# Fitting a minibinder to a DUF2493 domain-containing protein

A phenylalanine on a helix, close to a β-strand, was the landmark of this site on a DUF2493 domain-containing protein from Enterobacterales. Every structure and binding effect described here is a computational prediction rather than a measurement.

Target sequence: MRVLICAGRFYADIHSVTRVLDLYHQSIAISVVIHGGHQSLGGVIEGWARENSAHVVRYPANWSLYGKYAEIRRNLFMLEDSQPELLLAFPGGEDTADCIKLARNAGIKVIEVEI

Starting binder, 69 residues: MKKSRIFLFINPDTSVRDFKNLILVVYDEDGNEKEFDLSKMTTHFEAFDFLVEHFKGSDDYTAEVKPKQ

Backbone model:
Amino acid sequence: MRVLICAGRFYADIHSVTRVLDLYHQSIAISVVIHGGHQSLGGVIEGWARENSAHVVRYPANWSLYGKYAEIRRNLFMLEDSQPELLLAFPGGEDTADCIKLARNAGIKVIEVEI
Amino acid sequence: MKKSRIFLFINPDTSVRDFKNLILVVYDEDGNEKEFDLSKMTTHFEAFDFLVEHFKGSDDYTAEVKPKQ
């Protein structure tokens, strides 16, 4: 299963992320985790993938080229290119809301994780 | 049984769809690198599928899609 993960820049609840990933992995084996490379969460996601023998594909935003539009451009490209089967959305701000909106518009299943 | 694991970076700018000007660079655990031409691909995620198919075994690999020099 291709799983996209998004969360707010300051979201750092590693136990919630790990618990949710473990839960879905036990139900439907996660083969690859896809993410945008958030500072707080990116290391947790990649650490989880290492422990569970899952692949990682990272889509970083290009801040130097696109400035304030970097995340919007990355989100659209990331979804179009990787075609994830599930979005796991953790609490976040405008970037996370944009990611949820794009995924729903593309018919991708979205799970919004509560604390 | 451990399977190989891929970490892939995808460049997000608009030039990344010009696959004739992109390469895939793969690094093994010892830091050795191999380069692959992407000119026949239509998405960056096809580079990921290529890596999974061709880099089997128990090793981990880091890879990136980047512009040709």
């Amino acid at each position: 299963m291709r799983v996209l993960i998004c969360a707010g820049r300051f979201y750092a609840d590693i136990h919630s992320v790990t618990r949710v990933l473990d839960l879905y992995h036990q139900s439907i084996a996660i083969s690859v985790v896809i993410h945008g490379g958030h500072q707080s969460l990116g290391g947790v996601i990649e650490g989880w993938a290492r422990e569970n023998s899952a692949h990682v594909v990272r889509y970083p935003a290009n801040w130097s080229l696109y400035g304030k539009y970097a995340e919007i451009r990355r989100n659209l490209f990331m979804l179009e290119d990787s075609q994830p089967e599930l979005l796991l959305a953790f609490p976040g701000g405008e970037d996370t809301a944009d990611c949820i909106k794009l995924a729903r518009n593309a018919g991708i299943k979205v799970i919004e994780v509560e604390i | 049984m451990k399977k190989s694991r891929i970490f892939l970076f995808i460049n997000p700018d608009t030039s990344v769809r010009d696959f004739k000007n992109l390469i895939l660079v793969v690094y093994d655990e010892d830091g050795n690198e191999k380069e692959f031409d992407l000119s026949k691909m239509t998405t960056h995620f096809e580079a990921f599928d290529f890596l999974v198919e061709h880099f089997k075994g128990s090793d981990d690999y880091t890879a990136e899609v980047k512009p040709k020099q």

The binder's first strand paired with target strand H55–Y59, while its two helices reached that phenylalanine, F77. Each mutant was made from, and compared with, the best design so far, called the working design.

## Mutant 1: I6Y and H44L

I6Y with H44L brought a large predicted loss. Binder I6 had paired with the target strand at H55 and V56, while H44, in the second helix, lay against target F77 and hydrogen-bonded through its backbone to D81. No reliable pose remained, and either mutation could have been responsible.

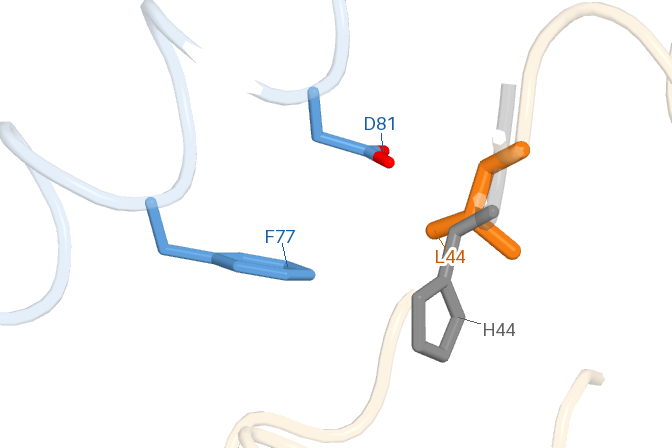
H44L near target F77 and D81, with the old side chain gray, the new one orange and target residues blue. These views use one predicted model apiece and draw its polar contacts as dashes; a bond that most other predictions lack is treated as absent in the text.

## Mutant 2: F45I and F48V

The pair F45I and F48V scored far below the working design. These second-helix rings had covered target V32, I34, H55 and V57 between them. Smaller, β-branched side chains probably filled that largely hydrophobic patch poorly, and the binder could not be placed with confidence.

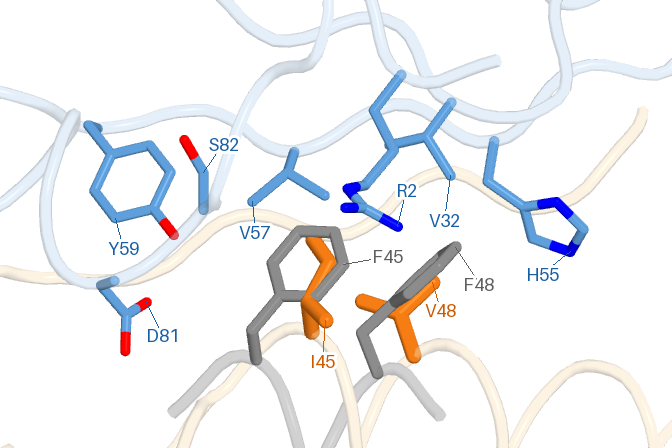
F45I and F48V near target V32, H55, V57 and D81.

## Mutant 3: V16A

V16A made no appreciable predicted difference and was not kept. Alanine gave up this first-helix position's contact with target F77, which therefore seemed dispensable.

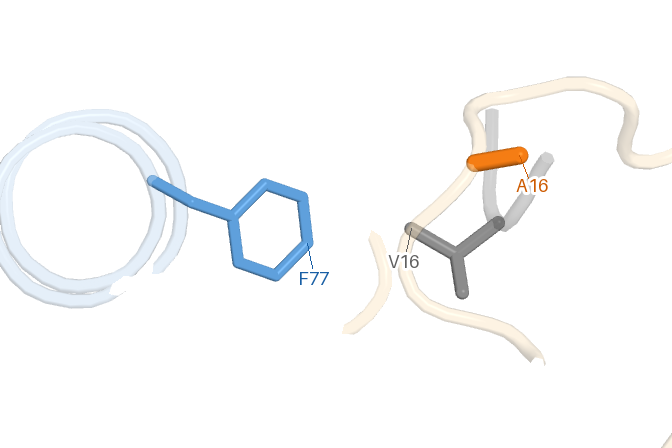
V16A beside target F77.

## Mutant 4: R5F and T43H

R5F and T43H produced a predicted gain and entered the working design. On the first strand, binder R5 had sat close to the like-charged target R50. Phenylalanine removed that likely repulsion and spread over E46, A49, R50, H55 and V56. In a binder loop, H43 rested against target D81, which threonine had only grazed. This mutant alone could not divide the credit.

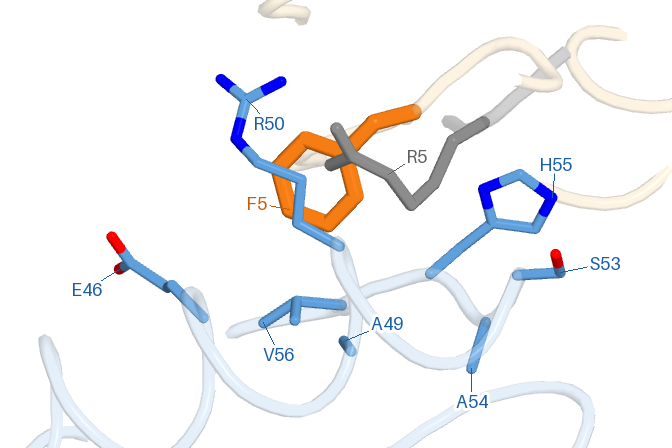
R5F among target E46, A49, R50, H55 and V56.

## Mutant 5: F5E and N11R

With F5E and N11R came a large predicted loss and no dependable pose. Glutamate replaced the binder's ring with a negative charge near target E46, a plausible mismatch. Loop residue N11 had scarcely reached target P60, but its mutation may also have mattered.

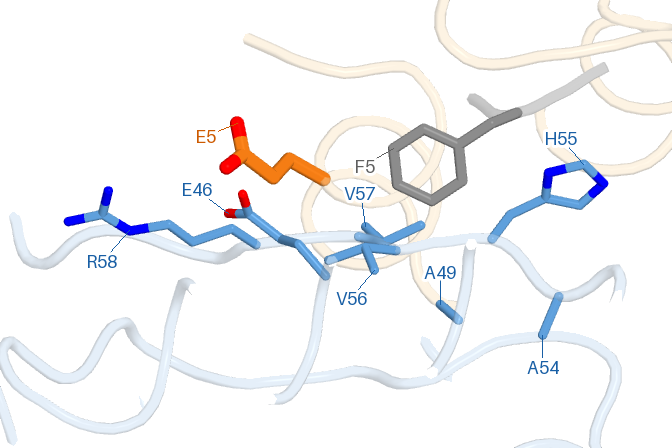
F5E overlaid on the earlier pose, near target E46, A49 and V56.

## Mutant 6: I10F and R17A

I10F plus R17A fell far below the working design, leaving the pose uncertain. Binder I10 had fitted among target V57, Y59 and F77, where a ring may have been too bulky. Alanine also removed the charge behind binder R17's salt bridge to target E80.

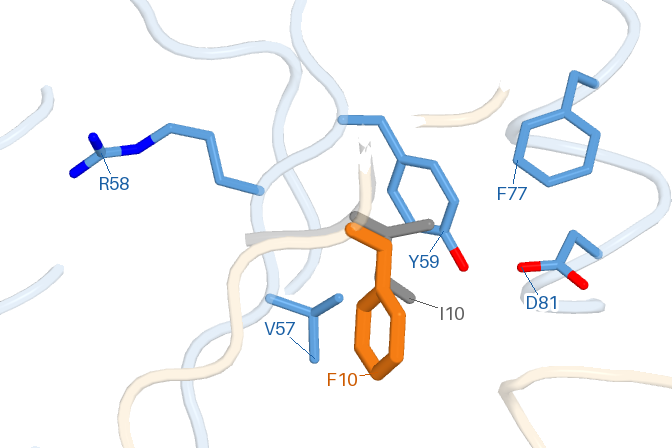
I10F near target V57, Y59 and F77.

## Mutant 7: D13N and V16W

D13N and V16W scored level with the working design and were set aside. In the first helix, N13 gained a hydrogen bond to target N62, and W16 reached target R73 and F77. Extra contacts here did not add up to a predicted benefit.

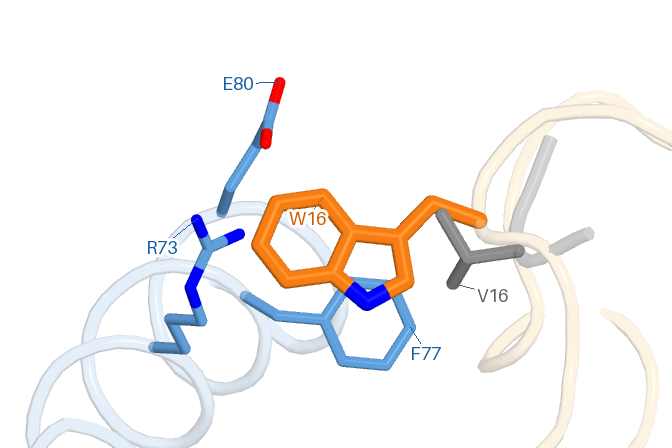
V16W beside target R73, F77 and E80.

## Mutant 8: I6K and F45P

A large predicted loss followed I6K and F45P, with no trustworthy pose. Lysine put a charge where binder I6 had lain against target H55. Proline removed the ring that had contacted target R2, V32, I34 and V57, and it lacks the amide hydrogen probably used to bond with D81.

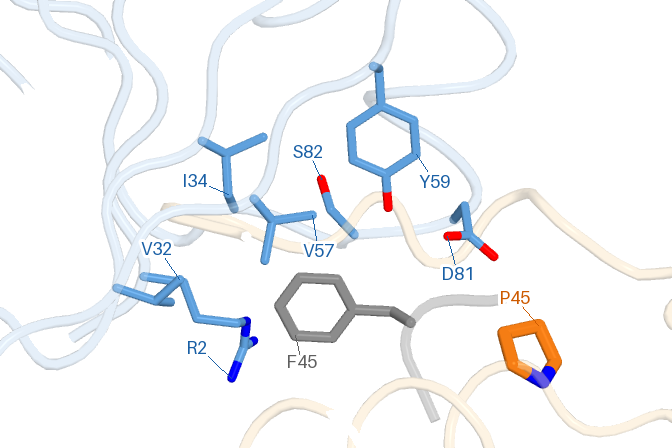
F45P overlaid on the earlier pose, near target R2, I34, V57 and D81.

## Mutant 9: I10H and F45L

I10H and F45L scored far below the working design, and the modelled binder found no settled position. Both original side chains had touched target V57. Histidine was more polar than isoleucine and leucine smaller than phenylalanine, so either could have loosened this hydrophobic cluster.

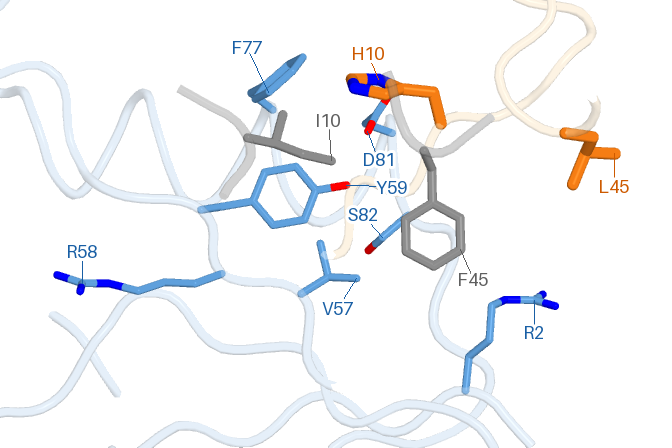
F45L and I10H overlaid on the earlier pose, near target V57, Y59 and F77.

## Mutant 10: F5A and L8K

Combining F5A with L8K gave a large predicted loss, without a credible pose. Alanine stripped away the ring that had covered target A49 and V56. Lysine put a charge mid-strand, where binder L8 had leaned on target V57 and paired with the backbones of V56 and R58.

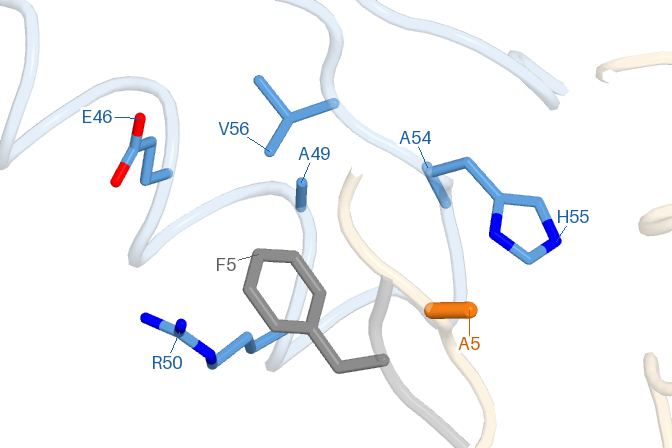
F5A near target E46, A49, R50 and V56.

## Mutant 11: P12A and H44K

P12A and H44K together scored far below the working design. Both binder residues had touched target F77, and flexible replacements may have held it less well. Lysine might have suited nearby target D81, but no reliable pose emerged to show such a pairing.

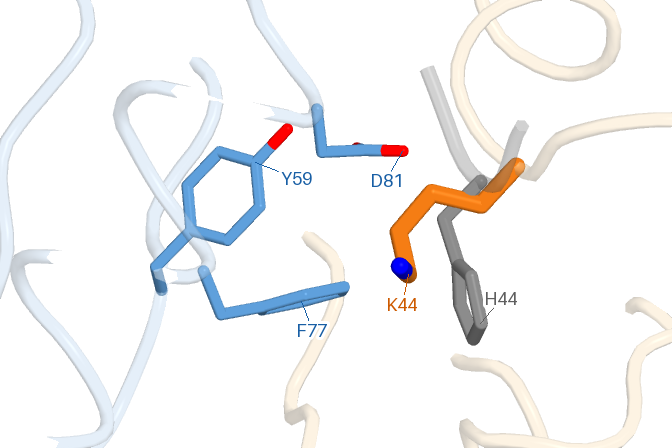
H44K overlaid on the earlier pose, near target Y59, F77 and D81.

## Mutant 12: F7N and F9I

F7N and F9I yielded a predicted gain, and both were carried forward. Binder F7 had lain across target E46, V56 and R58, whereas asparagine hydrogen-bonded to E46. At binder position 9, contact shifted from target R58 to P60. A polar group plausibly suited the glutamate, and isoleucine favors strands, but neither mutation was tested alone.

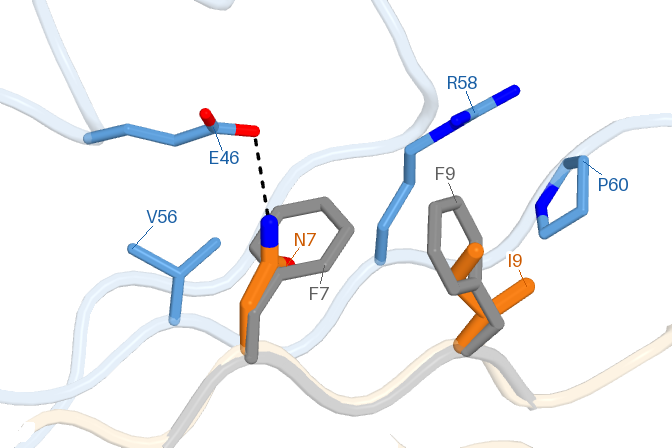
F7N and F9I near target E46, V56, R58 and P60.

## Mutant 13: L8K and S15A

For L8K with S15A, the predicted loss was large and the pose unresolved. Binder S15 had made no consistent target contact. Suspicion thus fell on the lysine beside hydrophobic target V57, shared with mutant 10, though it was never isolated.

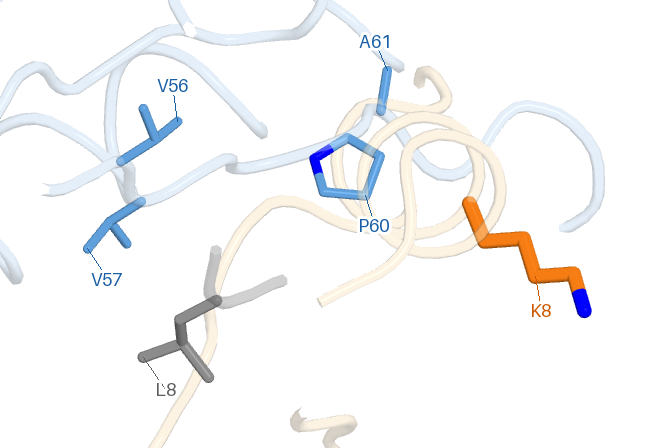
L8K overlaid on the earlier pose, near target V56 and V57.

## Mutant 14: F5R

The reversion F5R scored below the working design. Arginine again approached the positive target R50 and lost the ring's contacts with E46, H55 and V56, while binder D60 lost its salt bridge to R50. A new hydrogen bond to the target A54 backbone evidently did not compensate. This single mutation supported phenylalanine in its own right.

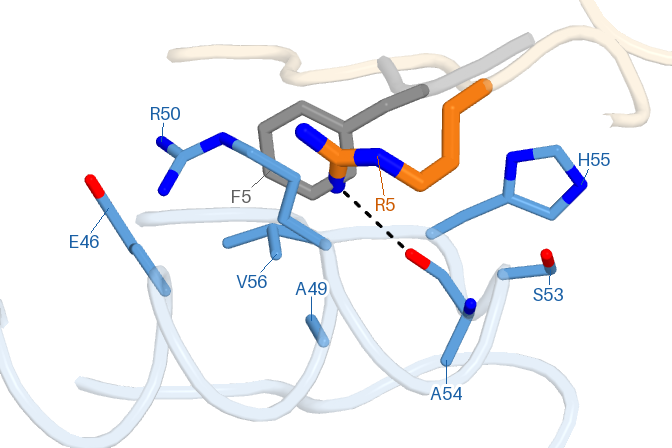
F5R among target A49, R50, S53 and A54.

## Mutant 15: D13E

D13E gave a predicted gain and joined the working design. The longer side chain lost aspartate's hydrogen bond to target N62 and only brushed that residue, while binder H44 gained contact with target D81. These contacts offered no clear explanation.

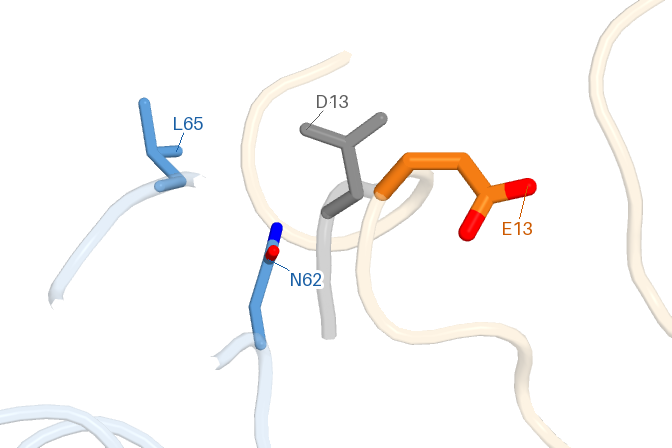
D13E near target N62 and L65.

## Mutant 16: V16G and H44P

V16G and H44P led to a predicted loss. Binder P44 still touched target F77 and D81, but the backbone hydrogen bond to D81 disappeared, as expected for proline, and binder H43 lost its contact there too. Glycine gave up only a glancing contact with target Y66, though it may have weakened the first helix.

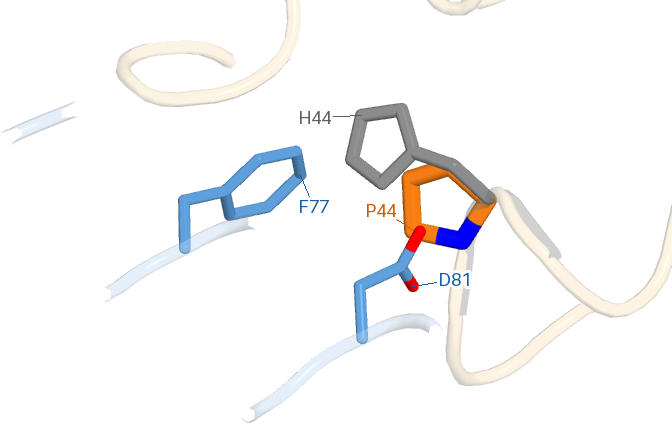
H44P beside target F77 and D81.

## Mutant 17: S15Q

S15Q left the prediction essentially unchanged and was not adopted. Glutamine kept the contact that serine now made with target F77 and added a hydrogen bond to the P60 backbone. Binder I10 lost touch with F77, perhaps offsetting that bond.

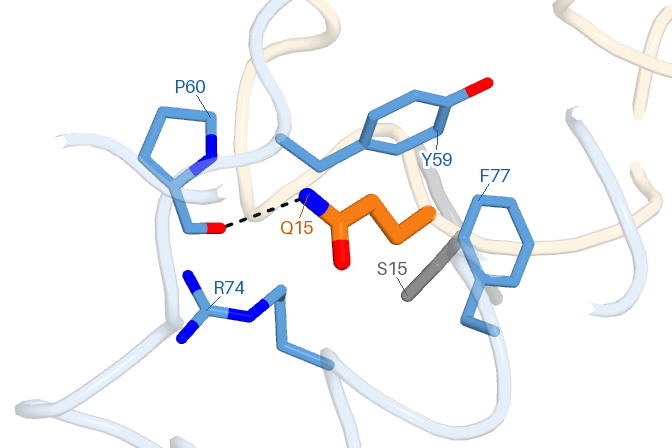
S15Q near target P60 and F77.

## Mutant 18: N7K and F48L

N7K with F48L scored far below the working design. Binder K7 formed a salt bridge with target E46 but also approached the like-charged R58, and binder F5 lost contact with E46. L48 kept target V32 and H55 but no longer reached V57. Repulsion, thinner hydrophobic cover or both may have outweighed the salt bridge.

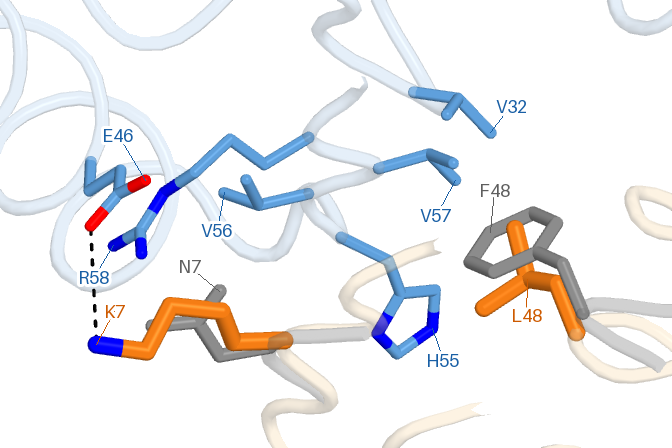
F48L and N7K near target V32, E46, H55, V57 and R58.

## The final design

Mutant 15 was the best overall, carrying R5F, F7N, F9I, D13E and T43H. It scored far above the start, with a confidently predicted interface.

Final sequence: MKKSFINLIINPETSVRDFKNLILVVYDEDGNEKEFDLSKMTHHFEAFDFLVEHFKGSDDYTAEVKPKQ

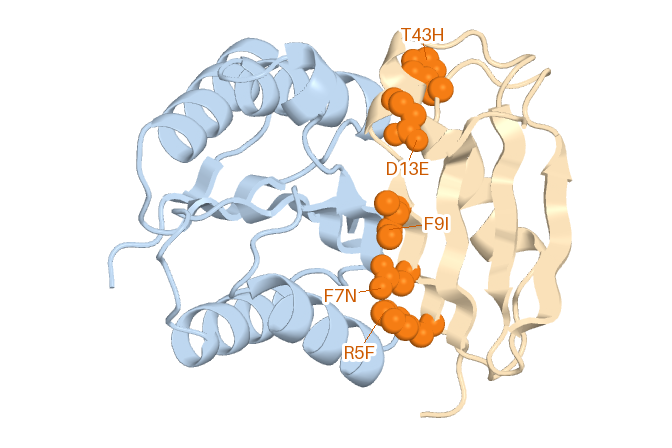
The whole final complex, with the target pale blue, the binder pale orange and side chains differing from the start as orange spheres.

## What this target wants

The predictions favored a binder strand paired with target V56 and R58 through I6, L8 and I10, with hydrophobic L8, I10, F45 and F48 gathered around target V57. They favored phenylalanine at binder position 5, against target A49 and V56, with binder D60 pairing with R50. Polar N7 facing target E46 was favored together with I9 against P60. Binder H43 and the backbones of H44 and F45 held target D81. Glutamate was preferred to aspartate at position 13 for unclear reasons, while extra contacts from positions 15 and 16 brought no predicted gain.

The predictions argued against arginine at position 5. Less certainly, because the mutations came in pairs, they disfavored lysine at positions 6 to 8, rings at 6 and 10, smaller side chains at 5, 45 and 48, and replacing H44.